Mutating a minibinder against a DUF6950 family protein

The target is a DUF6950 family protein from Sphingomonadales, or possibly one domain of it: MAGLVSDPVTAELRRWASEPFGLADDNCGLAVLAYVERALSTPAPAWLSVRLFGRRAARKMIRDRRAFIDASLLAMQQLGCAPTEHPLRGDVGLVDLDGSGLTACICLGNDRWAARGDRAVVIQSAEPAFAWRVPCPRP

The starting design is an 89-residue minibinder: DEDIGEFLEEHRKQFAERYGIDWDALKSGSPEEVISIFASLYKKNSKVSLAQLAQILYSIFSNSRRLASSKFGRLNPKELLRAVRKLAQ

Computed backbone of the complex, before any changes:
Amino acid sequence: MAGLVSDPVTAELRRWASEPFGLADDNCGLAVLAYVERALSTPAPAWLSVRLFGRRAARKMIRDRRAFIDASLLAMQQLGCAPTEHPLRGDVGLVDLDGSGLTACICLGNDRWAARGDRAVVIQSAEPAFAWRVPCPRP
Amino acid sequence: DEDIGEFLEEHRKQFAERYGIDWDALKSGSPEEVISIFASLYKKNSKVSLAQLAQILYSIFSNSRRLASSKFGRLNPKELLRAVRKLAQ
């Protein structure tokens, strides 16, 4: 009789590994936003994903690092994820990944960060440019 | 349909009000004056969240042409916080 609760990070990474990076959700910001919604067990307001990370907004953000940062700041404020200096496993952040630039990531712990890439989950040790506490209920 | 910029400006204003920072000084001050204001806050208030301070600094320096064109406007939040801490020493 064992608990079958997996942590939200493991569940999300499994999802990233098994699902096509896809037609409806094709940027790192939406991938991390979906993770935060699941980890909080609370959907974000519908306008937030469309206005901040929808297809038109995402095209602008790919070419405009500041627009991506601004959207991320607003999203984290609206979801109640406070800034943190000391990210823990399950927190999220923006990390300047080698070869990819500033990317939305999930903290794995021990300064390791995971991002959803086109073909694989990208994992890198790095200091984040921004980090936020995801106040998820734990099993 | 609120503009992202308006939300973020209101957030900056609320931060300034919480810590007694002159909003007009943030809006019109030189880059060095803005850094000095935050250095004073850092010295005086041991309970301010350093991560929040860093993100507010970034938000301020990225949302004004005057500040964004300065040497501080290219810095990320941690680098901006370091500049504040160095001045506060």
């Amino acid at each position: 009789m064992a608990g079958l609760v997996s942590d939200p990070v493991t569940a999300e990474l499994r999802r990233w590994a098994s699902e096509p990076f896809g037609l409806a959700d094709d940027n790192c910001g939406l991938a991390v936003l979906a993770y935060v919604e699941r980890a909080l067990s609370t959907p974000a307001p519908a306008w937030l994903s469309v206005r901040l990370f929808g297809r038109r907004a995402a095209r602008k953000m790919i070419r405009d690092r500041r627009a991506f940062i601004d959207a991320s700041l607003l999203a984290m404020q609206q979801l109640g994820c406070a800034p943190t200096e000391h990210p823990l496993r399950g927190d999220v952040g923006l990390v300047d990944l080698d070869g990819s630039g500033l990317t939305a990531c999930i903290c794995l712990g021990n300064d390791r960060w995971a991002a959803r890439g086109d073909r694989a989950v990208v994992i890198q040790s790095a200091e984040p440019a921004f980090a936020w506490r995801v106040p998820c209920p734990r099993p | 349909d609120e503009d992202i910029g308006e939300f973020l400006e209101e957030h900056r204003k609320q931060f300034a009000e919480r810590y007694g920072i002159d909003w007009d000084a943030l809006k019109s001050g030189s880059p060095e004056e803005v850094i000095s204001i935050f250095a004073s806050l850092y010295k005086k208030n041991s309970k301010v969240s350093l991560a929040q301070l860093a993100q507010i600094l970034y938000s301020i320096f990225s949302n004004s042409r005057r500040l964004a064109s300065s040497k501080f406007g290219r810095l990320n939040p941690k680098e901006l916080l370091r500049a504040v801490r160095k001045l506060a020493q």

The site on the target has a helical part, including W47, R51, R66, I69, L73, L74 and Q77, and a strand running from A129 to W132, with loop residues such as P83, E85 and E127 nearby. Every structure and outcome here is computed, and none is measured. Each variant mutates the working design, meaning the best binder so far, and is compared with it.

1. Q: What do E2R and Q55D do together? Binder E2, in the opening loop, grazes target R51. Q55, in helix 4, packs against target L73, P83, F130 and W132 and hydrogen-bonds to W132. A: The pair is predicted to destabilize the complex severely and is dropped. No reliable pose emerges. Burying a charged aspartate among greasy side chains could be costly, as could placing arginine near target R51, but the two effects cannot be separated.

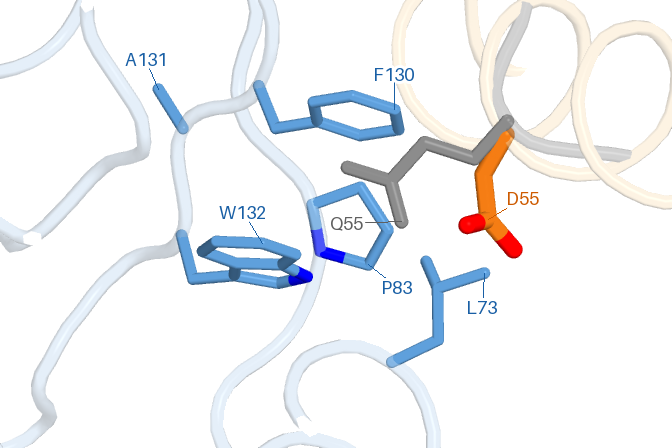
Q55D near target L73, P83, F130 and W132, with the variant laid onto the earlier pose, the old side chain gray, the new one orange and target residues blue. In every panel, a dashed line is a polar contact in that particular model; the description keeps to bonds found in a majority of the models.

2. Q: How does Y58G fare? Binder Y58, also in helix 4, rests against target I69 and F130. A: It comes out far behind in the prediction, so tyrosine stays. The model cannot place this binder with confidence. Glycine removes the whole side chain and tends to loosen helices, so both packing and local structure probably suffer.

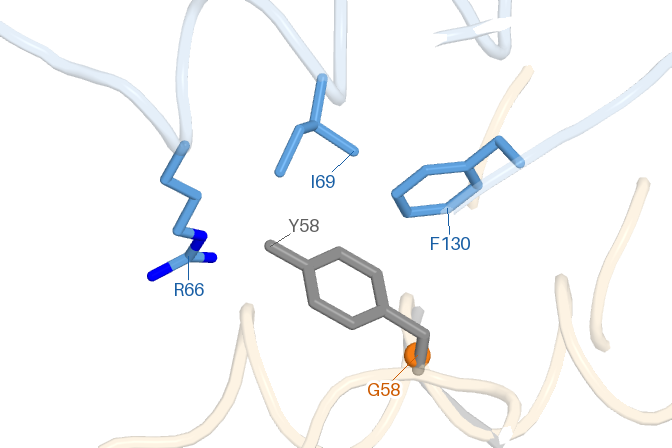
Y58G near target R66, I69 and F130, with the variant laid onto the earlier pose.

3. Q: What about K78R, in helix 6, where the binder's lysine forms a salt bridge with target E127? A: Predicted binding is essentially unchanged, and the mutation is not kept. Arginine preserves the bridge and also packs against E127. The two positive side chains appear to do much the same job.

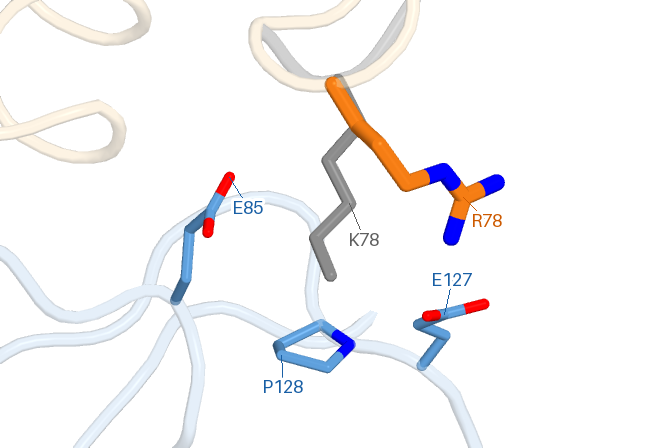
K78R beside target E85, E127 and P128.

4. Q: What happens with Q52L and Y58F? Binder Q52, in helix 4, only brushes target P83, while Y58 contacts target I69 and F130. A: The predicted effect is strongly negative, and both are discarded. There is no trustworthy pose to inspect. Phenylalanine lacks only tyrosine's hydroxyl, which has no identified hydrogen bond to the target, so the earlier contacts do not explain the drop.

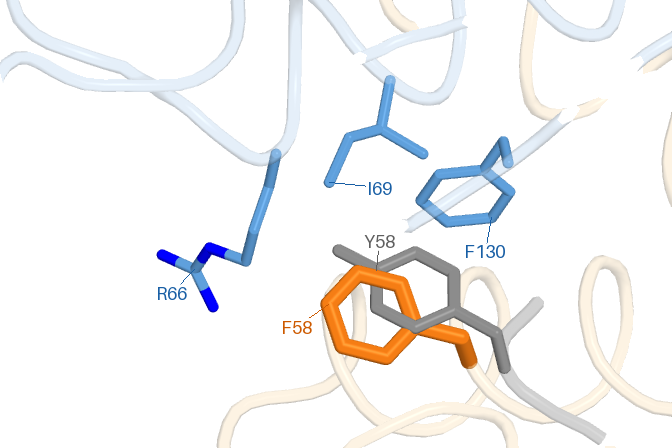
Y58F with target R66, I69 and F130.

5. Q: How do L50K and Y58R affect the complex? Binder L50, in helix 4, lies against target E85, and Y58 against target I69 and F130. A: They are predicted to weaken binding sharply, leaving the starting design in place. Again the pose is uncertain. Arginine seems a poor match for those hydrophobic neighbors, though the lysine may share the blame.

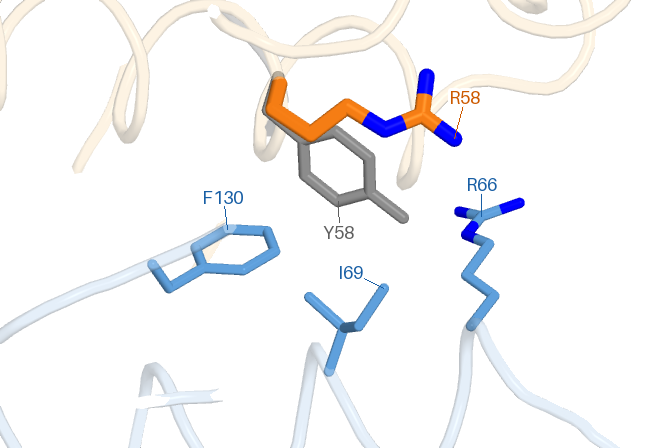
Y58R near target R66, I69 and F130, with the variant laid onto the earlier pose.

6. Q: What does P77S do? This binder proline, in helix 6, packs against target F130. A: The variant comes out ahead in the prediction and becomes the working design. Serine only skims target A129 and F130, and binder S62 loses its contact with target R66, so packing does not explain the gain. Removing proline frees a backbone NH and relaxes the chain's geometry, which may suit a position beside the target's strand.

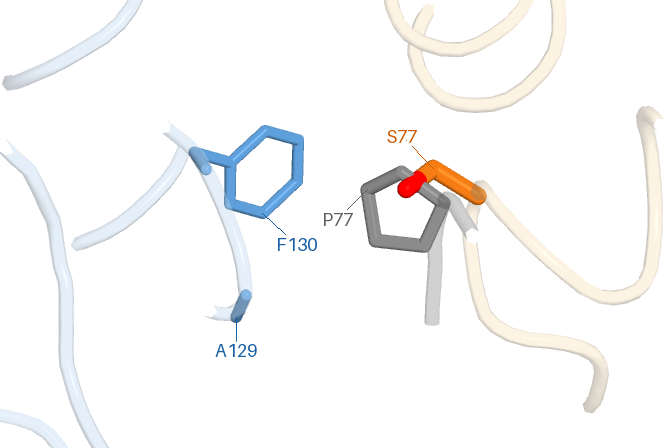
P77S next to target A129 and F130.

7. Q: What comes of combining F7M and A68R? Binder F7, in helix 1, sits against target W47 and L74. A68, in helix 5, hardly reaches target R66. A: Together they are predicted to stabilize the complex greatly, and both carry forward. Methionine keeps the same partners, perhaps fitting them more flexibly. Arginine packs along target R66 despite bringing like charges close. Its added contact might outweigh the repulsion, but neither mutation can be credited alone.

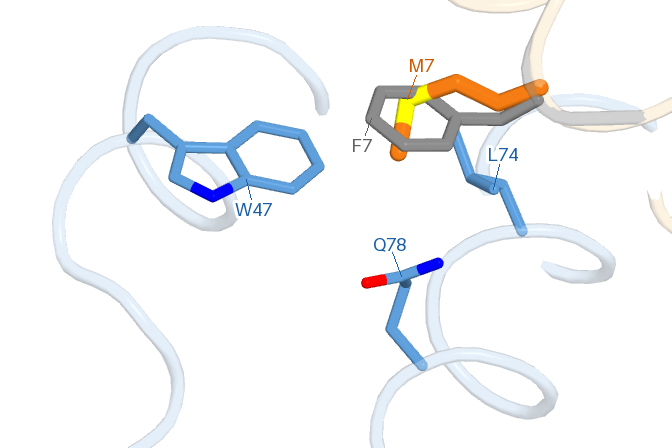
F7M among target W47, L74 and Q78.

8. Q: And E2L with L81T? Neither binder E2 nor L81, in helix 6, has a steady target contact in the working design. A: The predicted effect is positive, and the pair is adopted. Binder L2 now packs on target W47 and R51, and T81 on target E85. Elsewhere, binder N76 settles against target A129 and F130, while S77 gains a backbone-to-backbone hydrogen bond with A129. The benefit could come from leucine covering nonpolar surface, from closer seating along the strand, or both.

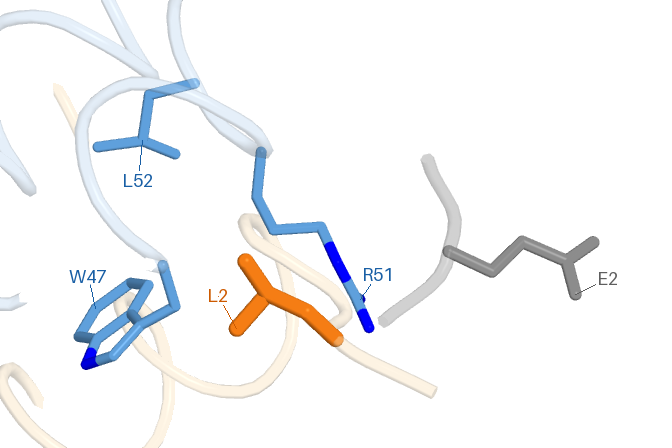
E2L with target W47, R51 and L52, with the old binder laid onto the new pose.

9. Q: What is the effect of R82K? Binder R82, in helix 6, makes a salt bridge with target E127. A: The prediction is about level, so arginine remains. The shorter lysine makes no lasting contact with the target. Losing the bridge at so little cost suggests that it contributes little, as is common for ion pairs exposed to water.

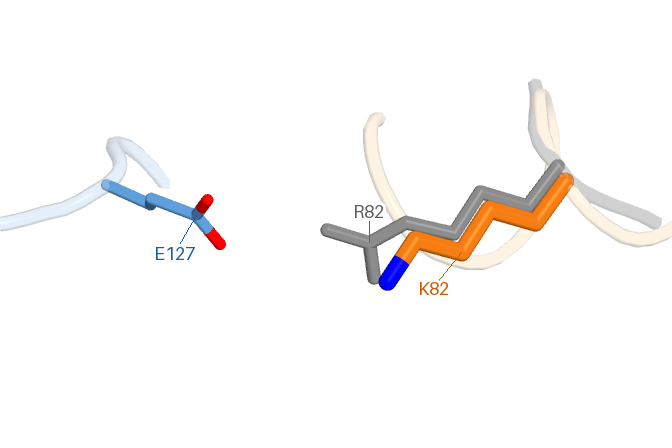
R82K and target E127.

10. Q: How does D1E compare? The binder's first residue forms a salt bridge with target R51. A: Predicted binding hardly moves, and D1 stays. Glutamate keeps the charge but makes only glancing contact with R51. Chain ends are often mobile, which may be why this pairing counts for little.

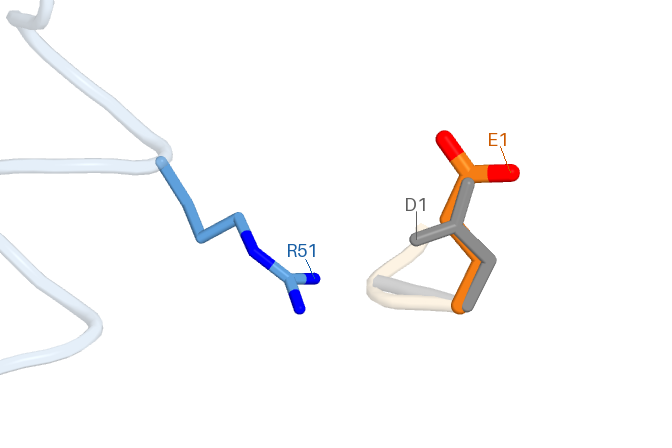
D1E and target R51.

11. Q: What follows from L50Q and R85N? Both binder residues meet target E85, L50 by packing and R85, in helix 6, through a salt bridge. A: This variant falls far behind in the prediction and is set aside. Glutamine still packs on E85, but asparagine has no steady target contact. Binder N76 also loses its packing on target A129 and F130, and S77 its backbone bond to A129. Either mutation, or both, may unseat the binder from the strand.

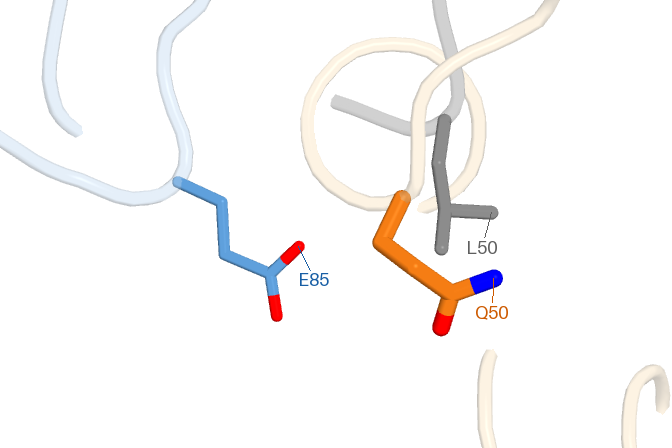
L50Q beside target E85.

12. Q: What does K78F do? Binder K78 now packs on target E127, forms a salt bridge with it, and shares a backbone hydrogen bond with target A129. A: It is predicted to strengthen binding and joins the working design. The bridge goes, but the backbone bond survives, and phenylalanine packs against target E85, P87, E127, P128, A129, F130 and A131. Broad contact between a ring and this loop-and-strand surface apparently offers more than the charge pair does.

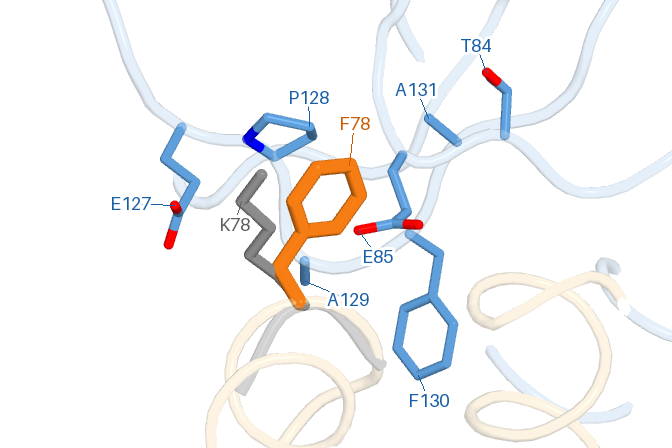
K78F among target T84, E85 and E127 through A131.

13. Q: What about N76V? Binder N76, in the loop before helix 6, lies against target A129 and F130. A: The predicted effect is neutral, and asparagine is retained. Valine keeps both partners, while binder Q52 loses its packing on target P83 and F78 its packing on target A129. Extra hydrophobicity here seems to bring no net benefit.

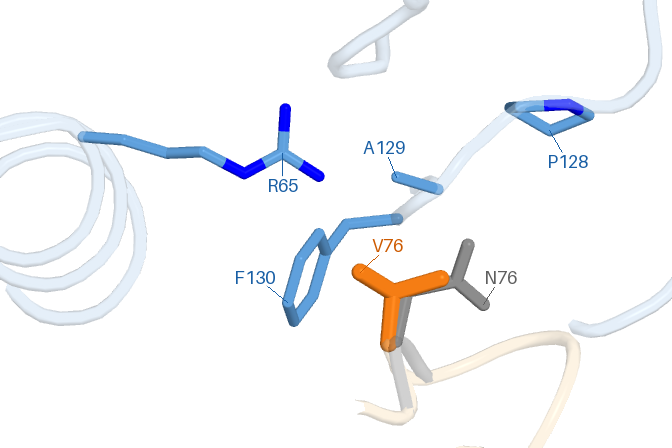
N76V near target R65, P128, A129 and F130.

14. Q: How do H11Y and Q55I fare together? Binder H11, in helix 1, packs on target Q77 and hydrogen-bonds to it. Q55 packs on target L73, P83, F130 and W132, with hydrogen bonds to W132 and the A131 backbone. A: The prediction is roughly a tie, so neither is kept. Both new side chains preserve the packing but give up the hydrogen bonds. Binder T81 regains contact with target E85, while F78 loses its backbone bond to target A129. Nonpolar contact may offset the lost bonds, suggesting that Q55D, if at fault earlier, suffers from its charge or shorter reach.

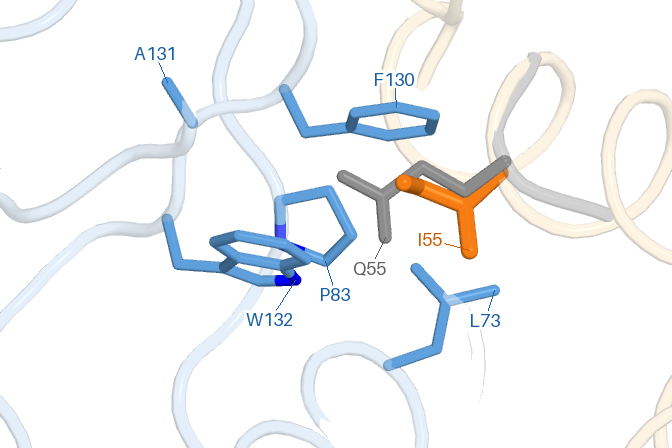
Q55I among target L73, P83, F130, A131 and W132.

15. Q: What does Q52L do alone? Binder Q52 now packs against target P83. A: It makes no real difference to predicted binding and is left out. Leucine keeps the same contact. This points toward Y58F as the trouble in variant 4, although the working design has changed since then.

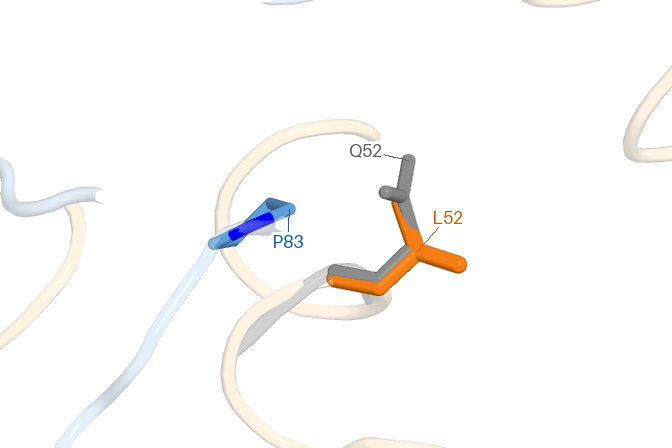
Q52L beside target P83.

16. Q: How about N76T, replacing the binder asparagine that touches target A129 and F130? A: The two designs come out about even in the prediction, and N76 stays. Threonine packs only on A129, and binder F78 loses its packing on that residue. Like valine, it suggests that this loop position tolerates various modest side chains.

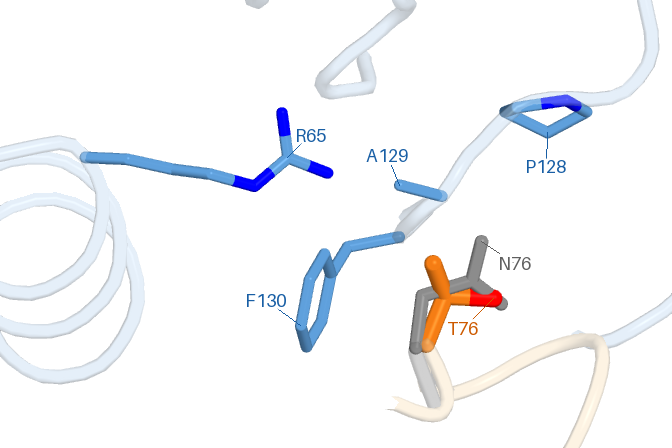
N76T near target R65, P128, A129 and F130.

17. Q: What happens with A51N and R68W? Binder A51, in helix 4, nestles against target P83, T84 and E85. R68 packs on the like-charged target R66. A: The pair is predicted to weaken binding drastically and is rejected. No dependable pose is found. Asparagine may crowd a space suited to alanine, or tryptophan may fit poorly beside R66, but neither is tested alone.

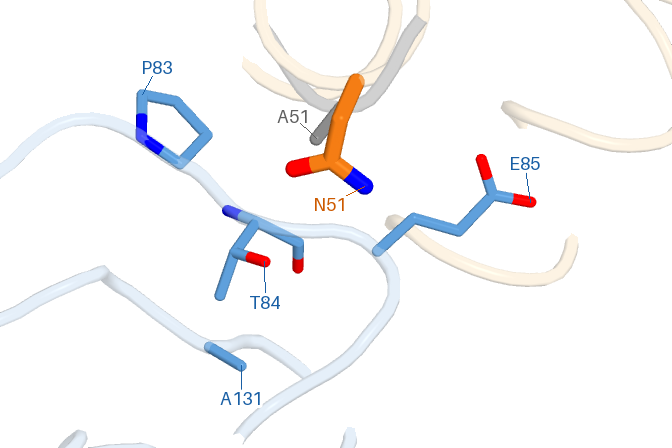
A51N with target P83, T84, E85 and A131.

The best design overall comes from variant 12 and carries E2L, F7M, A68R, P77S, K78F and L81T. It is far ahead of the start in the prediction, with a confidently modelled interface. Its sequence is: DLDIGEMLEEHRKQFAERYGIDWDALKSGSPEEVISIFASLYKKNSKVSLAQLAQILYSIFSNSRRLRSSKFGRLNSFELTRAVRKLAQ

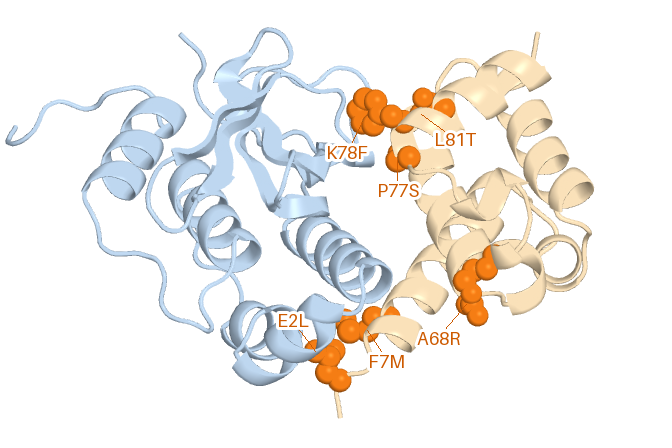
The final complex, with the target pale blue, the binder pale orange and the side chains that differ from the start shown as orange spheres.

So what does this target want? The predictions favor hydrophobic cover for its helices: binder L2 on target W47 and R51, and binder I4, M7 and L8 around target L74. I4 and L8 are never varied, and L2 and M7 each arrive with a second mutation.

In helix 4, they favor binder Y58 against target I69, L73 and F130, since every variant replacing it fares far worse. An uncharged side chain, glutamine or apparently isoleucine, suits binder position 55 beside target F130 and W132. Along the target's strand, the predictions favor serine over proline at binder position 77 and phenylalanine over lysine at 78, with both backbones hydrogen-bonding to target A129.

Binder L50, A51, R68 and R85 look safest left as they are, though that evidence comes from paired mutations. Conservative swaps at binder positions 1 and 82 change little, as do those tried at 76 and Q52L alone. The main things to avoid, by these predictions, are replacing Y58, putting charge into the hydrophobic patch around target F130, and pulling the binder away from the strand.